# Fitting a nanobody to a HigB family toxin

How do you grip a surface made largely of loops, where prolines and other nonpolar side chains lie among charges and exposed backbone? A binder has to cover the greasy parts while giving the polar groups something in exchange for the water they lose. That is the problem posed by our target, a HigB family toxin from a type II toxin-antitoxin system of a Parachlamydiaceae bacterium.

Target sequence: MRIITKRSITECWNRYPDSKPSLAIWEERMYMADCRNHEELKKIFSTADYIPNPYFKHLTLFNIKGNDYRLGVDIFFNTGHIFLKWFGKHSEYDNINFTKLSNEGFRLC

Starting nanobody: QVQLQESGGGLVQAGGSLRLSCAASGSTSGIIYTGWYRQAPGKEREFVAGIESNGKTLYADSVKGRFTISRDNDTVYLQMNSLKPEDTAVYYCAAVKRHRSRGGEITGYWGQGTQVTVSS

Backbone model:
């Protein structure tokens, strides 16, 4: 599957350098993945959490570097495209506003 | 720790009505969003209607004016009027809970689904 917002990953580990090894592993595994739905995705990423929402196709949260960071993406399984939506520390992960998130591109907390 | 139980699905003629119910149980404190989603065979799961803890409602364009979402305590309802054959799908209740501990982490919960079949 392809990450359409690749520059956003570089911004993530520039902001949080200790996340780089884990983000790089996540990116490689996601690139190698060929998933048609969230059920297949969970077989590769068992901690992936599919968040119900009215704005995104498949808003999915991943844990990066154990519980240190959260990565939010929107997944288009029909095209195999992934858009980064949010990245930050667990302690910064508060009051997600779905409307605001849907109207913005990538958001580094 | 949250369980969602759908009910009210079934077979109905085109132009008919159904009312789906989603009862939440378990650790239901902190639910900030409940919604209905549907999936027809060979298609992706799609949003139908949702309700936020503040009472704000949202609808997919395809169901506006026909479907109404409402909430009474831990039960969320979807009233489906003027049903069409293209509304045929498995309907899933889904919820988002915010955990106030540890920086407000959110978790998604999904029901097992209820079949809605609209015959022409």
């Amino acid at each position: 599957m392809r990450i359409i917002t690749k520059r956003s990953i570089t911004e993530c580990w520039n902001r949080y350098p200790d996340s780089k090894p884990s983000l790089a592993i996540w990116e490689e595994r996601m690139y190698m993945a060929d998933c048609r739905n969230h059920e297949e995705l969970k077989k590769i990423f068992s901690t992936a959490d599919y968040i119900p929402n009215p704005y995104f196709k498949h808003l999915t949260l991943f844990n990066i570097k154990g519980n240190d960071y959260r990565l939010g993406v929107d997944i288009f399984f029909n095209t195999g495209h992934i858009f980064l939506k949010w990245f930050g520390k667990h302690s910064e992960y508060d009051n997600i506003n779905f409307t605001k998130l849907s109207n913005e591109g990538f958001r580094l907390c | 720790q949250v369980q969602l139980q759908e009910s009210g699905g079934g077979l109905v003629q085109a132009g008919g009505s159904l009312r789906l119910s989603c009862a939440a149980s378990g650790s239901t404190s902190g639910i900030i969003y409940t919604g209905w989603y549907r999936q027809a065979p060979g298609k992706e799961r799609e949003f139908v209607a949702g309700i936020e803890s503040n009472g704000k409602t949202l609808y997919a364009d395809s169901v506006k004016g026909r479907f109404t979402i409402s909430r009474d305590n831990d039960t969320v309802y979807l009233q489906m009027n003027s049903l069409k054959p293209e509304d045929t799908a498995v309907y899933y209740c889904a919820a988002v809970k915010r955990h106030r501990s540890r920086g407000g982490e959110i978790t998604g919960y999904w029901g097992q689904g209820t079949q809605v079949t609209v015959s022409s």

Numbering runs sequentially along each chain, with no antibody scheme. All structures and outcomes here are computed, and none has been checked by experiment. Each mutant is built on the best design so far and compared with it, and mutations always refer to the binder.

## CDR3 along the target surface

We begin with E105F and G108K, which together score far below the starting design. Binder E105 originally forms a salt bridge with target R70, and the backbone of binder G108 hydrogen-bonds to target D49. Phenylalanine cannot pair with a charge, and lysine may crowd the backbone, but the mutant has no reliable pose in which to check either idea.

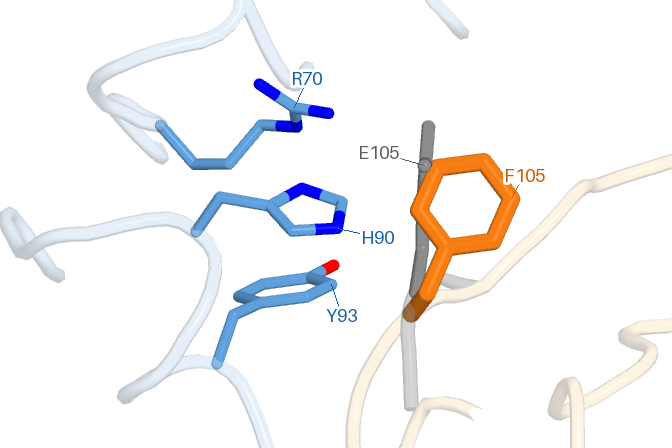
E105F, laid onto the earlier pose, near target R70, H90 and Y93, with the old side chain gray, the new one orange and target residues blue. In every panel, a dashed line is a polar contact in that particular model; the description keeps to bonds found in a majority of the models.

Next, I106L with G108R is predicted to impair binding severely. In the starting design, binder I106 rests against target I51, L61, Y93 and I96, while the mutant cannot be placed with confidence. Leucine keeps the hydrophobic character, so suspicion falls on replacing the small, flexible glycine.

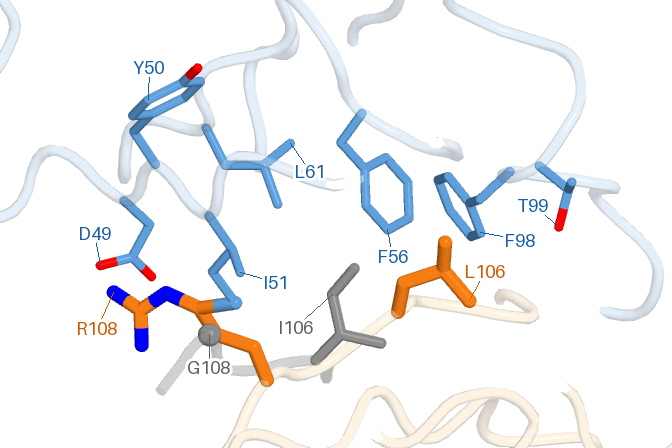
I106L and G108R near target D49, Y50, I51, L61 and F98.

## The target's proline loop and nearby contacts

Y33F with L58H brings a predicted gain. Without the hydroxyl, binder F33 still covers target P52, N53 and P54. Binder H58 now lies against target P54 and Y55, which the leucine only grazed, and the backbones of binder G103 and G104 gain hydrogen bonds to target D94. Flat rings plausibly suit this proline-rich loop, though we cannot divide the credit. We carry both mutations forward.

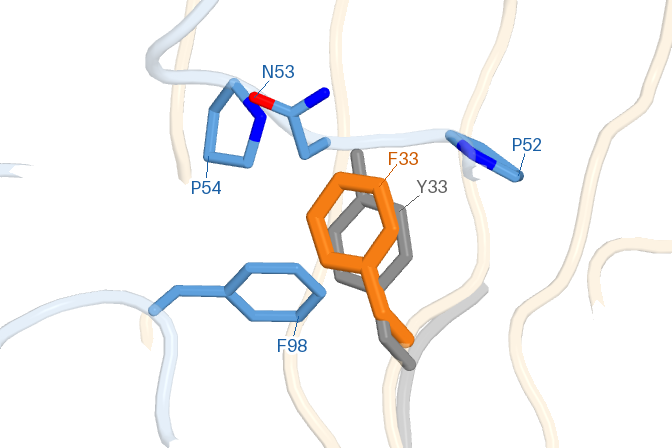
Y33F beside target P52, N53, P54 and F98.

Now take E52M with R98Q, a large predicted loss. Binder R98 was hydrogen-bonding to the backbone of target D94 and I96, whereas the shorter glutamine hardly reaches D94. Binder position 52 loses its faint contact with target Y55. The backbone bonds from binder G103 and G108 also disappear, suggesting a general loosening of CDR3.

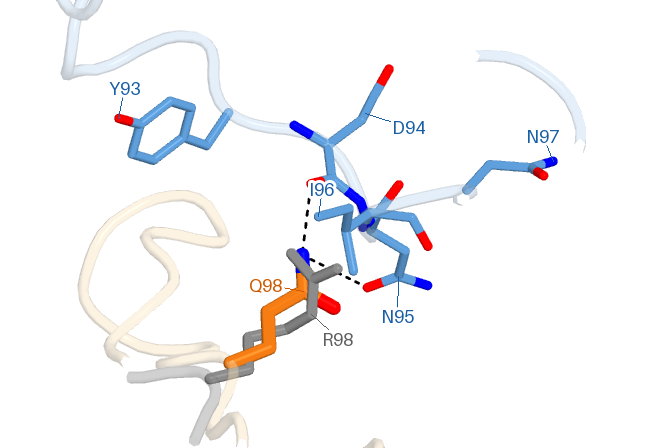
R98Q near target Y93, D94, N95 and I96.

The combination of I32L, F33V and G108H scores far below the best design so far. No dependable pose emerges. Binder I32 had only brushed target F98, so the likelier costs are losing the ring over the target's prolines and putting a side chain next to the bond with target D49.

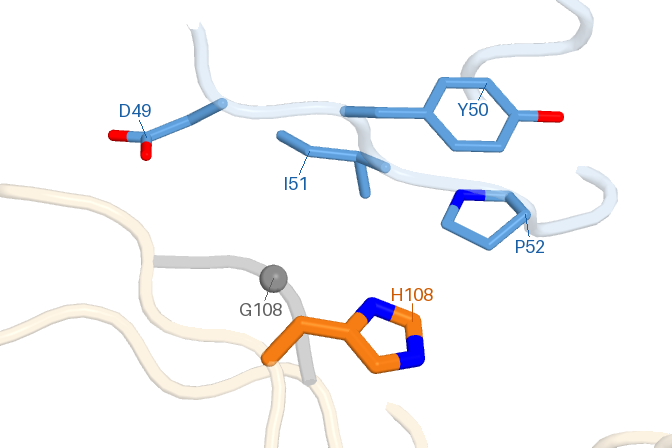
G108H beside target D49, Y50, I51 and P52.

## The CDR3 tip near target H90 and D94

With R102Y and G103P, predicted binding is about unchanged, and we keep neither. Binder residue 102 only skims target H90, as arginine or as tyrosine. Proline has no backbone NH to donate, and the bonds from binder positions 103 and 104 to target D94 vanish. Apparently the interface can spare them.

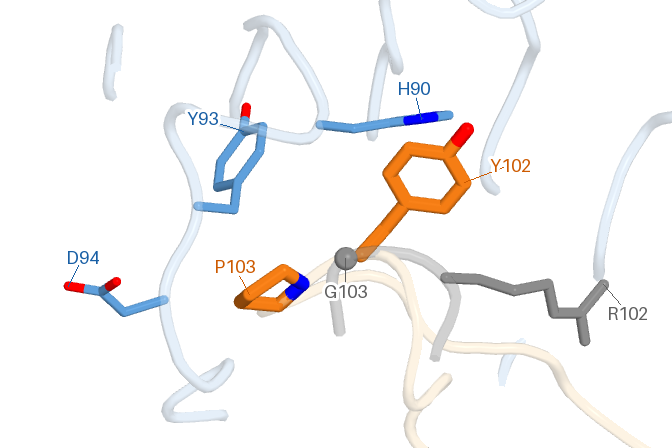
G103P and R102Y near target H90, Y93 and D94.

G103L with I106M is predicted to destabilize the complex greatly. Binder L103 trades the backbone bond to target D94 for packing on target H90. Binder M106 keeps target I51 and L61 and also reaches I96 and F98. However, binder G108 loses its bond to target D49, so the added bulk may be displacing the loop.

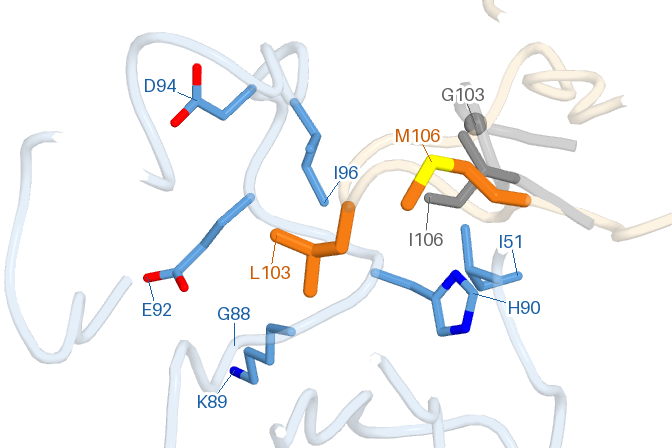
I106M and G103L near target I51, H90, D94 and I96.

G104R and T107S leave the score essentially level and are set aside. Binder R104 leans on target D94 in place of the glycine's backbone bond, with no salt bridge despite the opposite charges. Serine at binder position 107, like threonine, stays at the fringe of target D49 and I51.

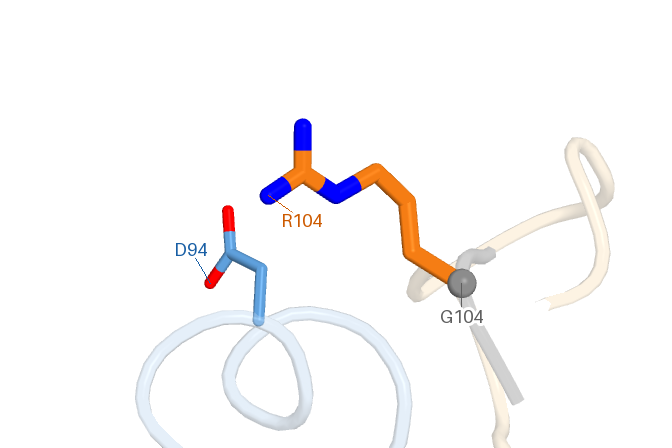
G104R beside target D94.

Then we have A94G with E105W, which is predicted to improve binding. Binder W105 gives up the salt bridge and spreads against target N63, R70 and H90, while binder G94 largely withdraws from target P52. The backbones of binder R102 and I106 gain hydrogen bonds to target H90 and R70, respectively. A broad indole against arginine may compensate for the lost charge pair. Both mutations stay.

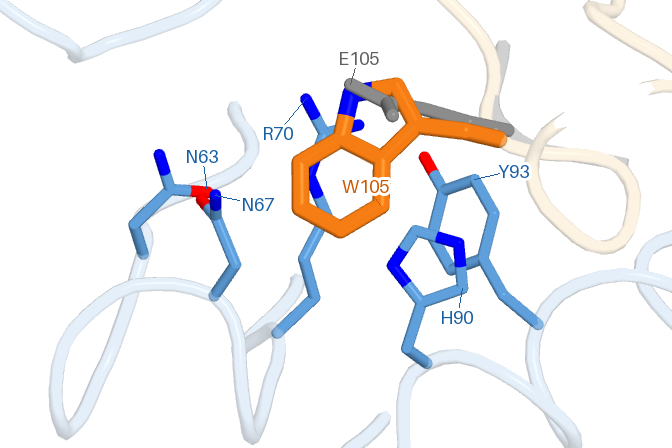
E105W among target N63, R70, H90 and Y93.

## The hydrophobic patch around target I51

I106A with G108N gives a steep predicted loss, and its pose is uncertain. Alanine is probably too small to cover target I51, L61 and Y93 as isoleucine did. Asparagine also replaces the glycine that bonds to target D49, so either mutation could be responsible.

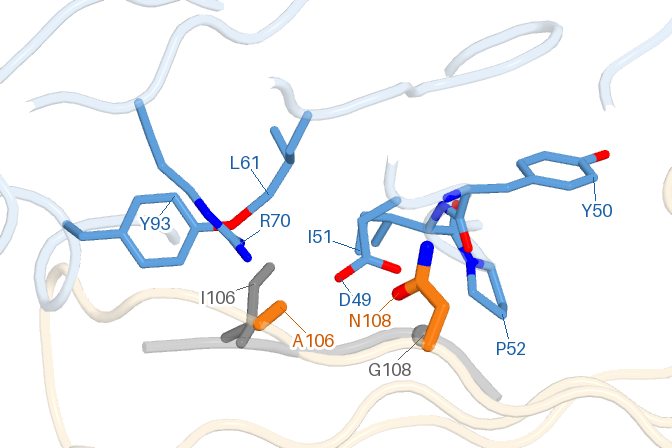
I106A and G108N, laid onto the earlier pose, near target D49, I51, L61 and Y93.

G103A with I106L scores about even with the best design so far and is not adopted. Binder residue 103 remains peripheral. Binder L106 holds on to target I51 and picks up I96, giving up L61, Y93 and the backbone bond to R70. Leucine is tolerated here, which points toward G108R as the trouble in their earlier pairing.

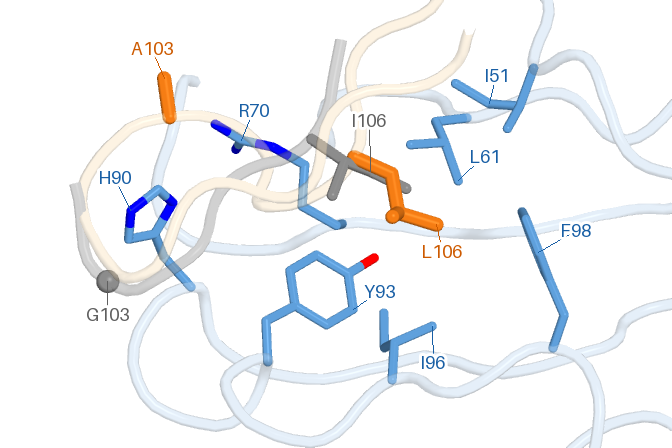
I106L and G103A near target I51, L61, H90 and I96.

Combining R98Q, W105E and I106L is predicted to stabilize the complex. The restored binder E105 pairs with target R70 and hydrogen-bonds to target H90, and binder L106 sits on target I51 and F98. Binder Q98 drops the arginine's salt bridge to target D94. Elsewhere, new hydrogen bonds join binder Q39 to target E39 and binder E52 to target Y55.

We keep all three mutations, though none can claim the gain alone. Since R98Q is acceptable here, its earlier loss may reflect E52M or the different surrounding sequence.

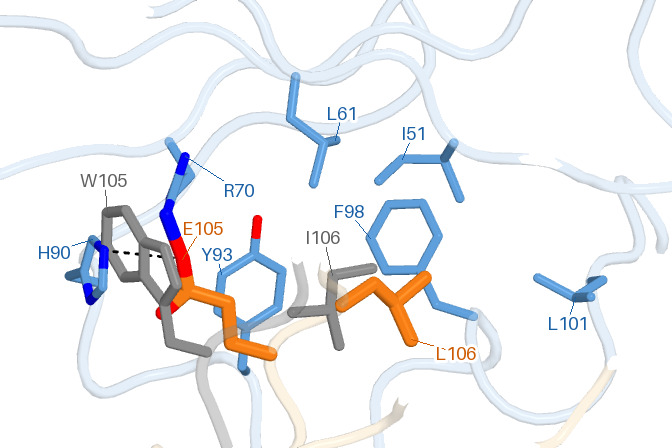
I106L and W105E near target I51, R70, H90, Y93 and F98.

For K56R with L106E, the score falls far below the best design so far. Binder position 56 makes only glancing contact either way. Binder E106 leaves target I51 and F98 and hydrogen-bonds to target Y93 and the I96 backbone. Those bonds probably cannot repay the cost of putting a charge in a hydrophobic patch.

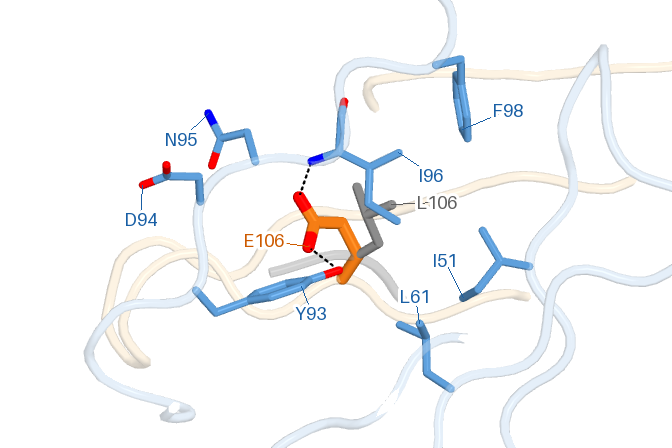
L106E near target I51, Y93, N95, I96 and F98.

## The first half of CDR3

A95F with R100K makes no appreciable difference to predicted binding, so neither is kept. Even as phenylalanine, binder residue 95 scarcely meets target P52, and binder K100 merely brushes target N95, where arginine had no lasting contact. Extra size seems to offer little when it does not engage the target.

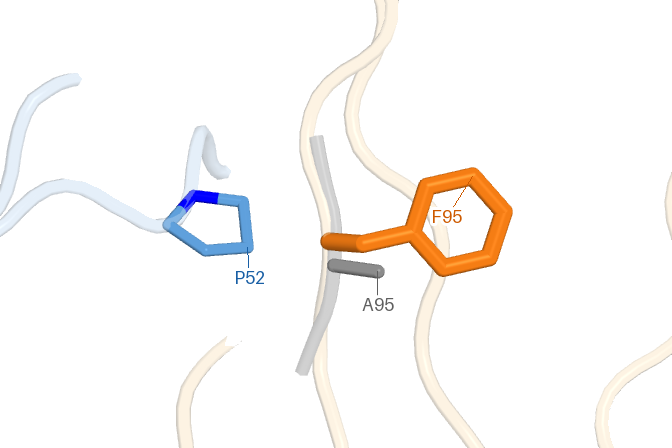
A95F near target P52.

Q98S with R100T scores much the same as the best design so far, which we retain. Neither original side chain holds the target consistently. Binder S98 just grazes target N95 and binder T100 stays free, as we might expect of positions outside the core interface.

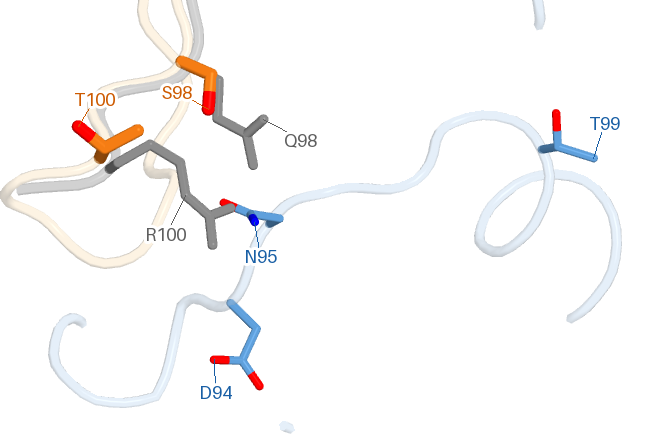
Q98S and R100T near target D94, N95 and T99.

## Between target R70 and F98

E105D with L106Q is predicted to weaken binding sharply. The shorter binder D105 keeps the salt bridge to target R70 but loses target H90. Binder Q106 leaves target I51 and hydrogen-bonds to the backbone of target I96 and F98, and the whole pose shifts. Again, polar bonds appear to be a poor exchange for hydrophobic packing, although the aspartate may share the blame.

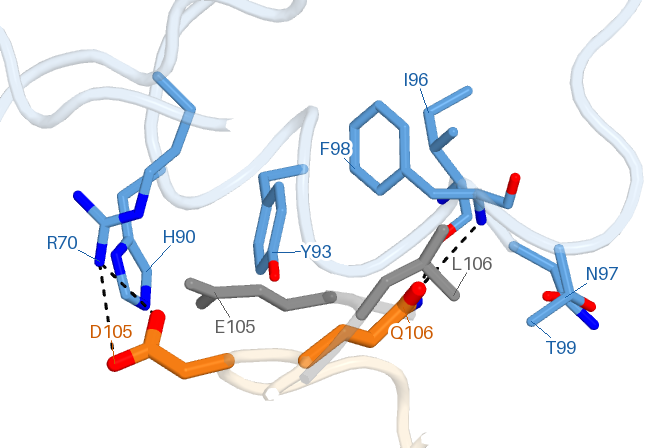
L106Q and E105D near target R70, H90, Y93, I96 and F98.

## What this target wants

The best design overall carries Y33F, L58H, A94G, R98Q and I106L. It scores far above the start and has a confidently predicted interface.

Final nanobody: QVQLQESGGGLVQAGGSLRLSCAASGSTSGIIFTGWYRQAPGKEREFVAGIESNGKTHYADSVKGRFTISRDNDTVYLQMNSLKPEDTAVYYCGAVKQHRSRGGELTGYWGQGTQVTVSS

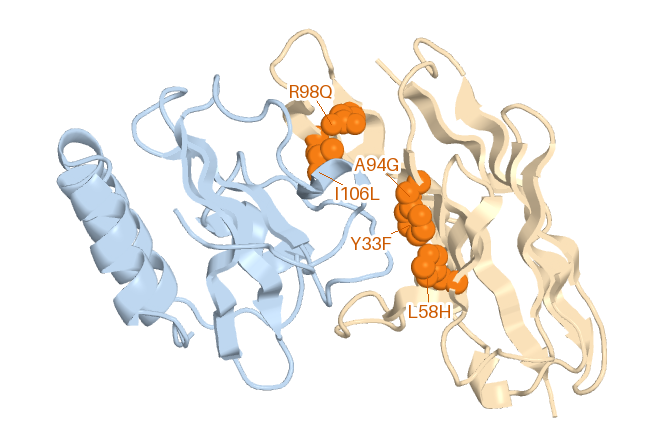
The whole final complex, with the target pale blue, the binder pale orange and side chains that differ from the start as orange spheres.

The predictions favor rings over the target's loop from Y50 to Y55, supplied by binder F33, Y37, H58 and W110. Around them lie polar partners: binder Q39 and R45 for target E39, binder E44 for target H58, and binder E52 for target Y55.

In CDR3, they favor leucine or isoleucine at binder position 106, against target I51. Alanine, methionine, glutamate and glutamine there all appear in large predicted losses. Binder position 105 suits glutamate, which reaches both target R70 and H90, though tryptophan also features in an improved design.

Glycine is the safest choice at binder position 108, with its backbone bonded to target D49. Every replacement comes with the loss of a reliable pose, although none is tested alone. Binder positions 95, 100, 102, 104 and 107 look more forgiving. Above all, the predictions argue against crowding that glycine or bringing a polar side chain into the target's hydrophobic patch.